Tuning a minibinder against a Colwellia lytic murein transglycosylase

The target was the lytic murein transglycosylase of Colwellia sp. PAMC 20917.

Target sequence: MSQLSDREKLVASRIAYEAQWYDRAIFTLSKVGYLNDVDLRFPLAFADEITHSSGIYKINPAWAFAIARRESSFMADANSPAGAKGLMQVMPATAKHLQKRKVTNKRLMNAKDNIKLGTKYLKRLLDRHDGNQVLATAAYNAGPYRVRSWLKGLEPMPADIWIETIPYKETREYVKSVMAYQEIYQIKVGQDVSLFDQIFTMSIAQ

Starting binder: DRVRRYGFIRFYEYRYDDGRIVRIFVFPADDGDVVYVIIRFSSPNGTGYIIPVVPDEDLDDFLDRLERILR

Folding the sequences together gives this model.
């Protein structure tokens, strides 16, 4: 009872609160004990490899971290029932297309090689969609031809509405998860901008 | 209270006359009954963040407490 009254007094001290409000918010929230679990759930695994390869292909490394977290939770030897391989779940056919020759499963299970292929593919998809990361993320999961079919004849709409209209439940949830994970990773890698500032103004059209 | 819902994201924004902004994004976790509450603070003097991981059943009470702090 008195603890709630003390917290109410802190909020009621509005003038001092407005001067140092984020310090007070952080202090109050730290008392509820929820703050530290995100570092365990969202590790900066393979950070040197991901950051380096993302720099080469000129994509946001936070996006690559988010994809790897969603695809395998950073398990370098992950193998899906559909045959996707490694840390970024690259399909062998995709790897062959990117490299213009067959890529061995050994290389696909190597974290450094898989990261290079996955980030190269992300860049390819991003360019295909004129820099639209929402569309590129959907295409990473569902394939670029499927996404193109979903855009055929589309009247322009806000990106958040378009995401809810994705026919495949898996792809719809995948896009939402990657966006959330990327917001977290942008914070963890020290990027001062929010992904959602871009998305809230984004329109999806054919 | 300046709550905006934007599609699948529960989004709260508090703007203050001196240029301070608080943005709150609420996401379900993919691996449990928890919610990620991403709180970004910005002002002319700098930025900050905290990311509470809140059980689903606690979320509304947590957000009520947070609103009282920010008002």
């Amino acid at each position: 009872m008195s603890q709630l009254s003390d917290r109410e007094k802190l909020v009621a001290s509005r003038i001092a609160y407005e001067a140092q409000w984020y310090d007070r918010a952080i202090f109050t929230l730290s008392k509820v004990g929820y703050l530290n679990d995100v570092d365990l759930r969202f590790p900066l695994a393979f950070a040197d490899e991901i950051t380096h390869s993302s720099g080469i292909y000129k994509i946001n490394p936070a996006w690559a971290f988010a994809i790897a977290r969603r695809e395998s939770s950073f398990m370098a030897d992950a193998n899906s029932p559909a045959g996707a391989k490694g840390l970024m779940q690259v399909m062998p056919a995709t790897a062959k297309h990117l490299q213009k020759r067959k890529v061995t499963n050994k290389r696909l299970m190597n974290a450094k090689d898989n990261i290079k292929l996955g980030t190269k593919y992300l860049k390819r998809l991003l360019d295909r969609h004129d820099g639209n990361q929402v569309l590129a993320t959907a295409a990473y999961n569902a394939g670029p031809y499927r996404v193109r079919s979903w855009l055929k004849g589309l009247e322009p709409m806000p990106a958040d509405i378009w995401i809810e209209t994705i026919p495949y439940k898996e792809t719809r949830e995948y896009v939402k998860s990657v966006m959330a994970y990327q917001e977290i990773y942008q914070i963890k890698v020290g990027q001062d901008v929010s992904l959602f500032d871009q998305i809230f103004t984004m329109s999806i059209a054919q | 209270d300046r709550v905006r819902r934007y599609g699948f994201i529960r989004f709260y924004e508090y703007r203050y006359d001196d240029g301070r902004i608080v943005r709150i994004f609420v996401f379900p976790a993919d691996d449990g009954d928890v919610v990620y509450v991403i709180i970004r603070f910005s002002s002319p003097n700098g930025t900050g963040y905290i990311i509470p991981v809140v059980p689903d059943e606690d979320l509304d009470d947590f957000l009520d407490r947070l609103e009282r702090i920010l008002r």

All structures and binding outcomes here were computed, not measured.

The first round mutated the binder with R40V, I51A and I69L. R40 had formed a salt bridge with target E183, I51 had packed against target V38 and I187, and I69 had touched target V11. The variant was a poorer predicted binder, and the starting design remained the parent. It could not be placed reliably on the target, perhaps because it gave up a charge pair and hydrophobic bulk together.

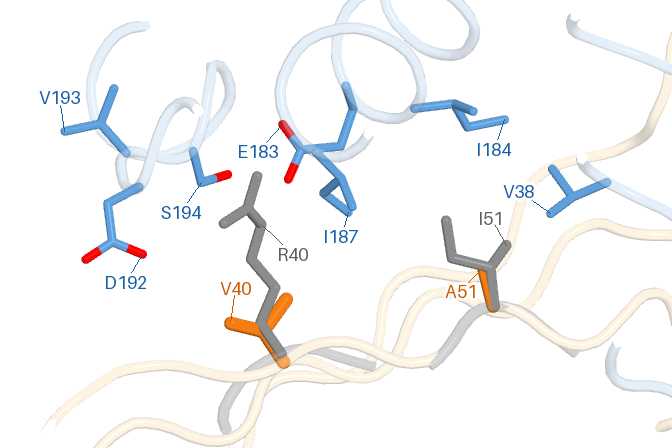
R40V and I51A laid onto the parent's pose near target V38, E183 and I187, with old side chains gray, new ones orange and target residues blue. Throughout, dashed lines are the polar contacts of just the one model drawn; a bond that most other predictions lack is treated as absent in the text.

Round two tried Y6R and N45E. Y6 had rested on target D160 and F200, while N45 had no lasting contact. Predicted binding was about the same, so the parent stayed. R6 paired with D160, but the binder shifted and its D30 lost a salt bridge to target R69, possibly cancelling the gain.

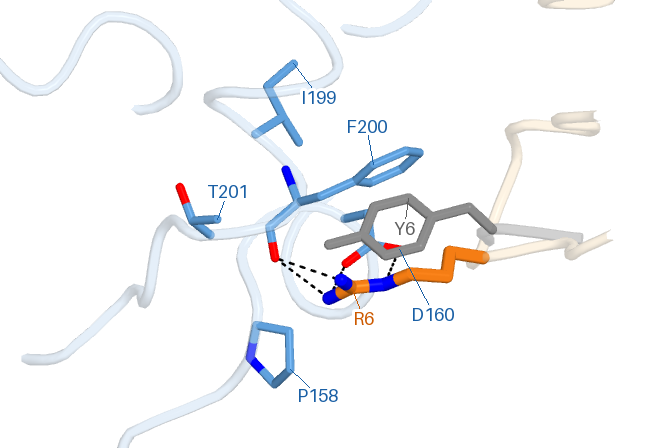
Y6R beside target D160 and F200.

Next came D30N and I69E. D30 had paired with target R69 and hydrogen-bonded to target Y181, and I69 had touched target V11. This made a poorer predicted binder, with no dependable pose. Either neutralizing the aspartate or putting a charge at a hydrophobic position could have been responsible.

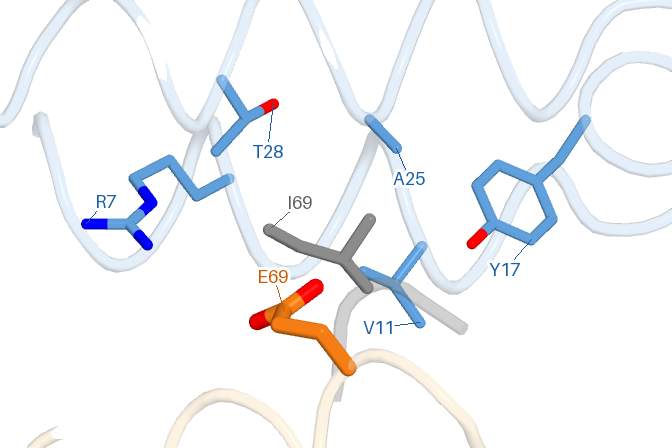
I69E laid onto the parent's pose, with target V11, A25 and T28.

Round four combined Y6I and I50L. Y6 had lain against target D160 and F200, and I50 had only grazed target L35. The result was a poorer predicted binder whose placement was uncertain. Isoleucine lacks tyrosine's reach and hydrogen-bonding group, which may have mattered, though I50L could also be to blame.

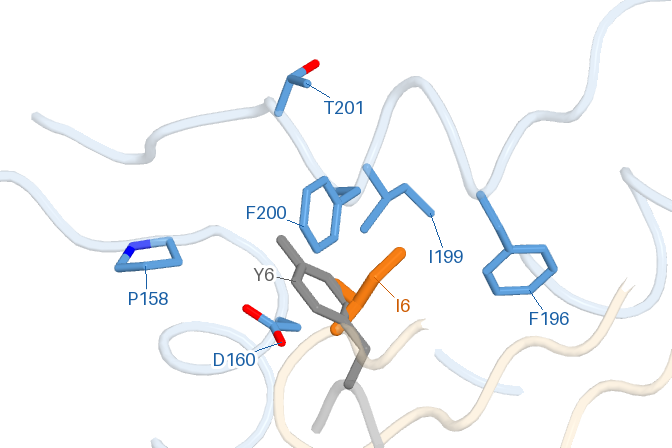
Y6I near target D160, I199 and F200.

Round five brought R20N, F62N and L66V. F62 had brushed target Y34, and the other two had no regular contacts. The variant was a far poorer predicted binder, again without a trustworthy pose. The contacts did not explain this, but F62 and L66 may have helped hold the binder's helix against its own sheet.

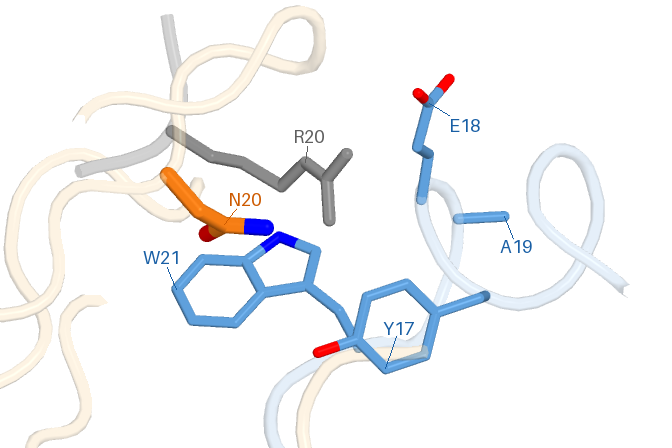
R20N laid onto the parent's pose, near target Y17, E18 and W21.

In round six, G48R and P52A altered the binder's last strand. G48 had made no steady contact, and P52 had barely reached target Y34 and L35. This was a better predicted binder and became the parent. The pose shifted, with R48 lying against target Y22 and A52 against Y34. The added packing probably helped, and removing proline may have let the strand settle more comfortably.

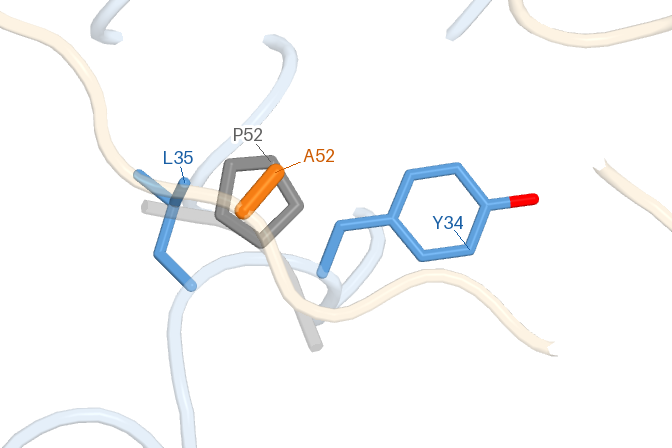
P52A beside target Y34 and L35.

Round seven paired Y6R with L70F. Y6 still touched target D160 and F200, and L70 touched target W21. A better predicted binder resulted, and both mutations were carried forward. R6 had no steady contact here, but F70 met target A25, while binder F62 gained target V32 and binder L66 and I69 gained target L29. Closer seating of the helix seemed the likeliest reason, though L70F was never tested alone.

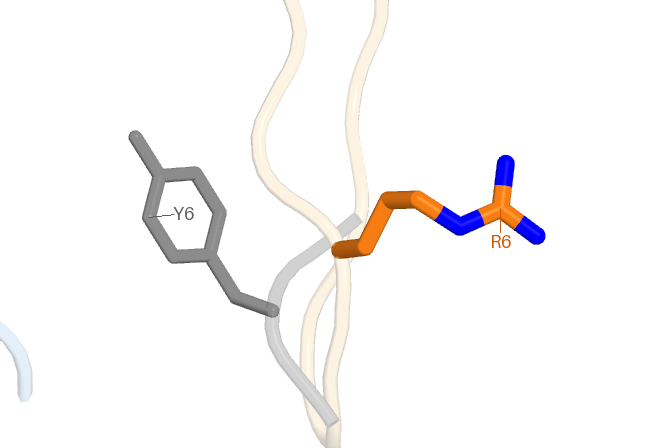
Y6R with the old binder laid onto the new pose, and no target residue close enough to draw.

Round eight made D18G, D31A and I51V. D18 and D31 had formed salt bridges with target R14 and R41, respectively, and I51 had packed against target V38, I184 and I187. The variant was a far poorer predicted binder. Both salt bridges vanished and V51 reached only V38, so the cost probably came from weakening several anchors at once.

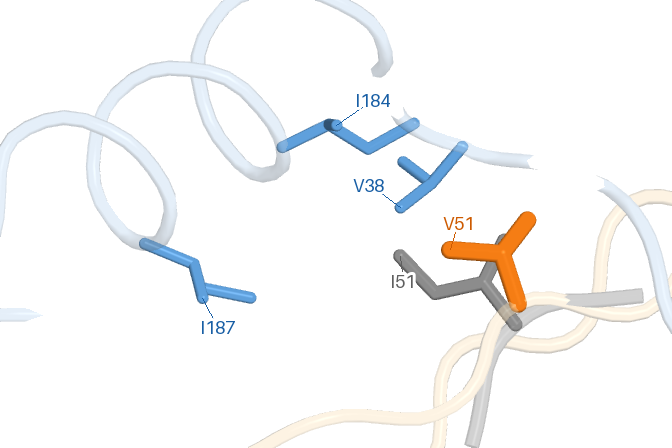
I51V with target V38, I184 and I187.

F41M and R71S followed. F41 had sat against target W21, Y22 and A25, while R71 had no lasting contact. The variant was an equally good predicted binder, or nearly so, and was not kept. M41 touched the same residues, suggesting that a flexible hydrophobic side chain could replace the ring.

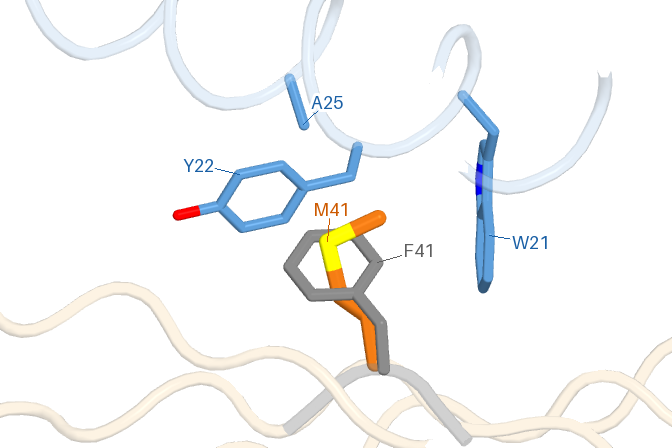
F41M against target W21, Y22 and A25.

Round ten tested F11E and V53T. F11 had packed against target F200. V53 had touched target D37, V38 and R41 and made a backbone hydrogen bond with target Y34. This gave a poorer predicted binder. T53 kept the backbone bond and added a hydrogen bond to D37, but E11 sat close to target D197, where like charges probably repelled.

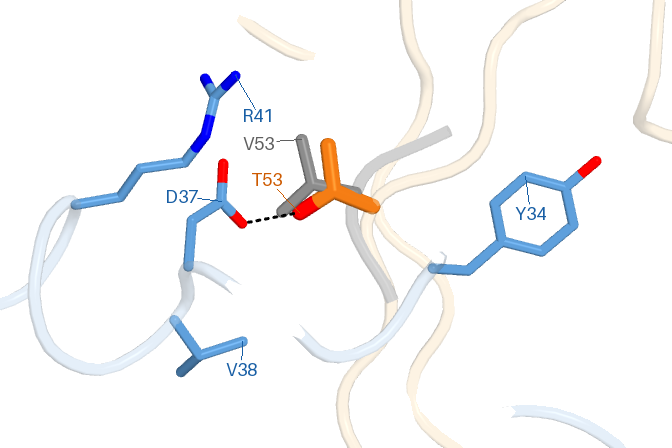
V53T among target Y34, D37, V38 and R41.

Round eleven tried F11I and S43T. F11 had touched target F200, and S43 had hydrogen-bonded to target E18. Predicted binding barely moved, and the parent stayed. Both replacements preserved those contacts, so the ring at position 11 appeared dispensable.

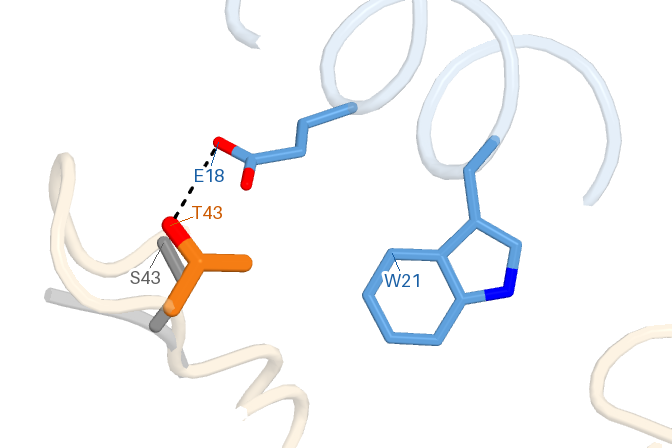
S43T near target E18 and W21.

Round twelve introduced G19P and F25W. G19 had no steady contact, and F25 had rested on target F196. The variant was a poorer predicted binder. W25 still met F196, but binder R40 lost a hydrogen bond to target S194, and some packing elsewhere rearranged. The larger ring may have crowded the site, or proline may have strained the backbone.

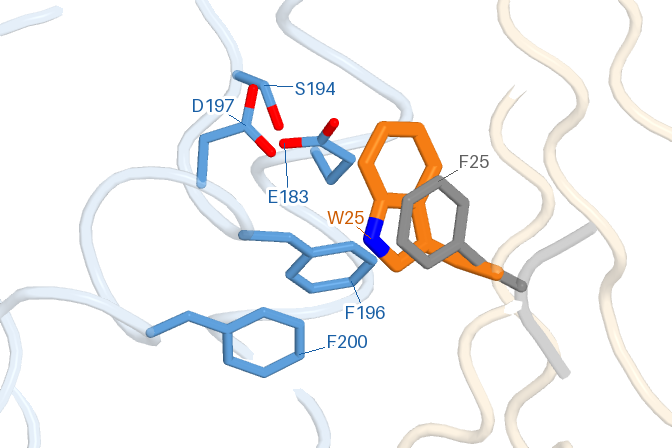
F25W near target S194, F196 and F200.

Round thirteen combined F11I, V34I and V53A. F11 had touched target F200, V34 had touched target R41, and V53 had packed against target D37, V38 and R41 while bonding to the backbone of target Y34. This was a far better predicted binder and became the parent. I11 and I34 kept their partners, A53 retained only the backbone bond, and binder A29 gained a backbone hydrogen bond to target Y181. Since F11I had appeared earlier without benefit, the gain more likely involved the other two mutations. A smaller residue at 53 may have let the sheet sit closer.

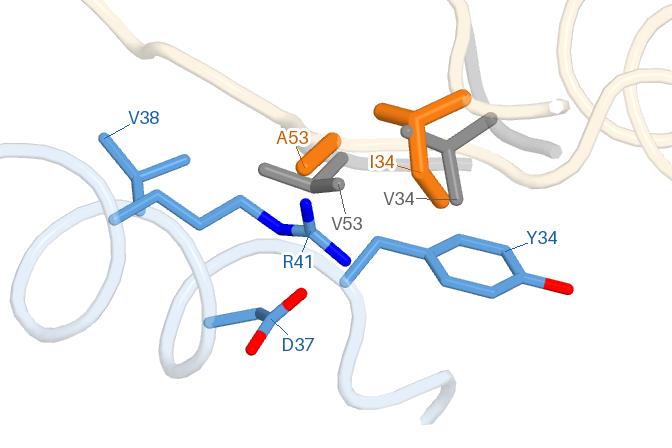
V53A and V34I with target Y34, D37, V38 and R41.

Round fourteen made D18W and R65Y. D18 had held target R14 through a salt bridge and a backbone hydrogen bond, and R65 had touched target V32. The outcome was a poorer predicted binder. W18 packed against target R14 and Y17, and Y65 added contacts with target T28 and L29. These apparently did not make up for the lost bonds to R14 and between binder A29 and target Y181.

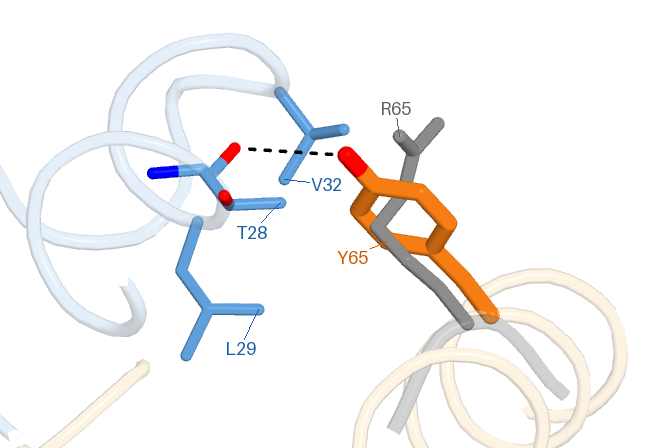
R65Y beside target T28, L29 and V32.

Round fifteen tried D18E, D31Q and A53V. D18 had paired with target R14, D31 now engaged target R69 and Y181, and A53 bonded to the backbone of target Y34. The variant was a far poorer predicted binder. The new glutamate kept the salt bridge but lost the backbone bond and approached the target's own E18. Q31 lost its partners, and with V53 again touching target R41, binder A29 came away from Y181. Any of these could have contributed.

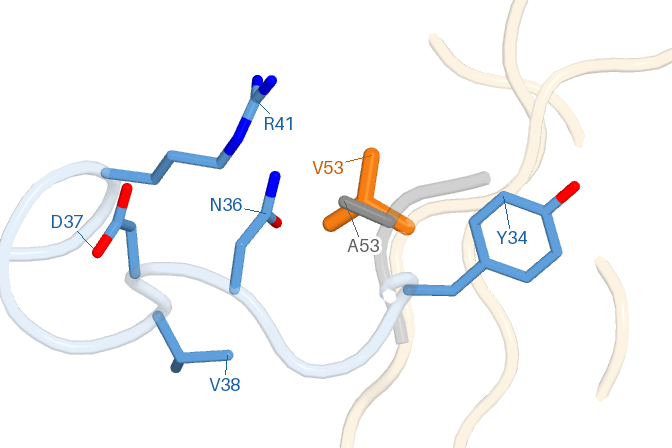
A53V near target Y34, D37 and R41.

Round sixteen made R40E and Y49R. R40 had formed a salt bridge with target D197. Y49 had packed against target I187 and made a backbone hydrogen bond to target Y22. This was a poorer predicted binder. R49 gained a salt bridge with target E183 but lost the bond to Y22, and E40 only skimmed target S194. Reversing a charge beside an acidic patch probably outweighed the new pairing.

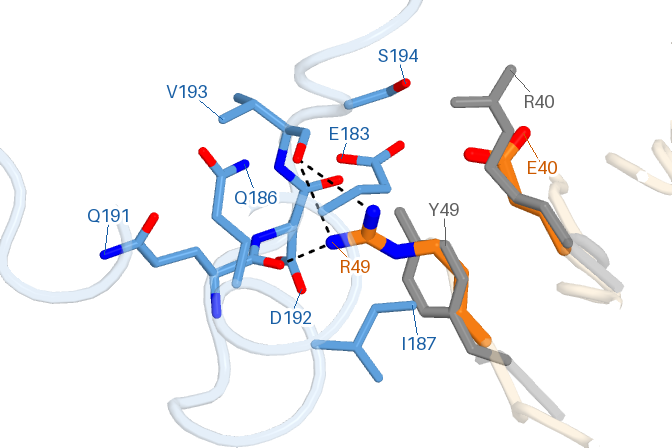
Y49R and R40E near target E183, I187 and S194.

The best design came from round thirteen and carried Y6R, F11I, V34I, G48R, P52A, V53A and L70F. It was a far better predicted binder than the start, with a confidently modelled interface in which R6 again paired with target D160.

Final binder: DRVRRRGFIRIYEYRYDDGRIVRIFVFPADDGDIVYVIIRFSSPNGTRYIIAAVPDEDLDDFLDRLERIFR

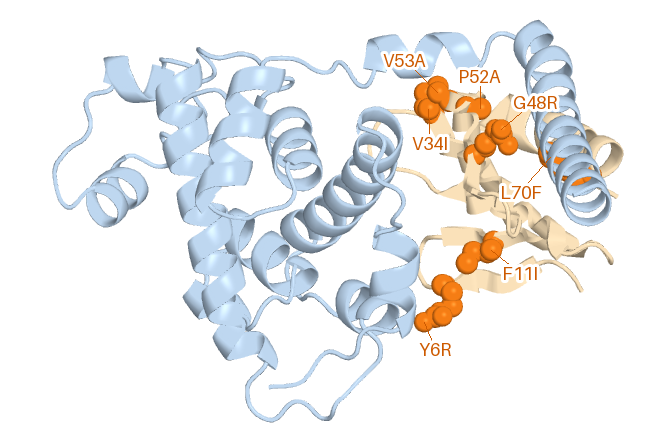
The final complex, with the target pale blue, the binder pale orange and side chains that differ from the start as orange spheres.

For this target, the predictions favored a broad hydrophobic face. Binder I9, I11, F25 and F27 covered target F196 and F200, and Y36, I38 and I51 met the patch around target I184 and I187. Phenylalanine or methionine at binder position 41 suited target W21 and Y22, with R48 also lying on Y22. Binder I50 and helix residues F62, L66, I69 and F70 covered the stretch from target A25 to V32. Alanines at binder 52 and 53 fitted beside target Y34, leaving the backbone to bond.

Around that face, the predictions favored matched charges: aspartates at binder 18 and 31 for target R14 and R69, and arginine at 40 for target D197. With the caveat that mutations came in groups, they argued against replacing those charges, placing acids at 11 or 40 near D197, shortening I51, or making the helix's hydrophobic positions polar.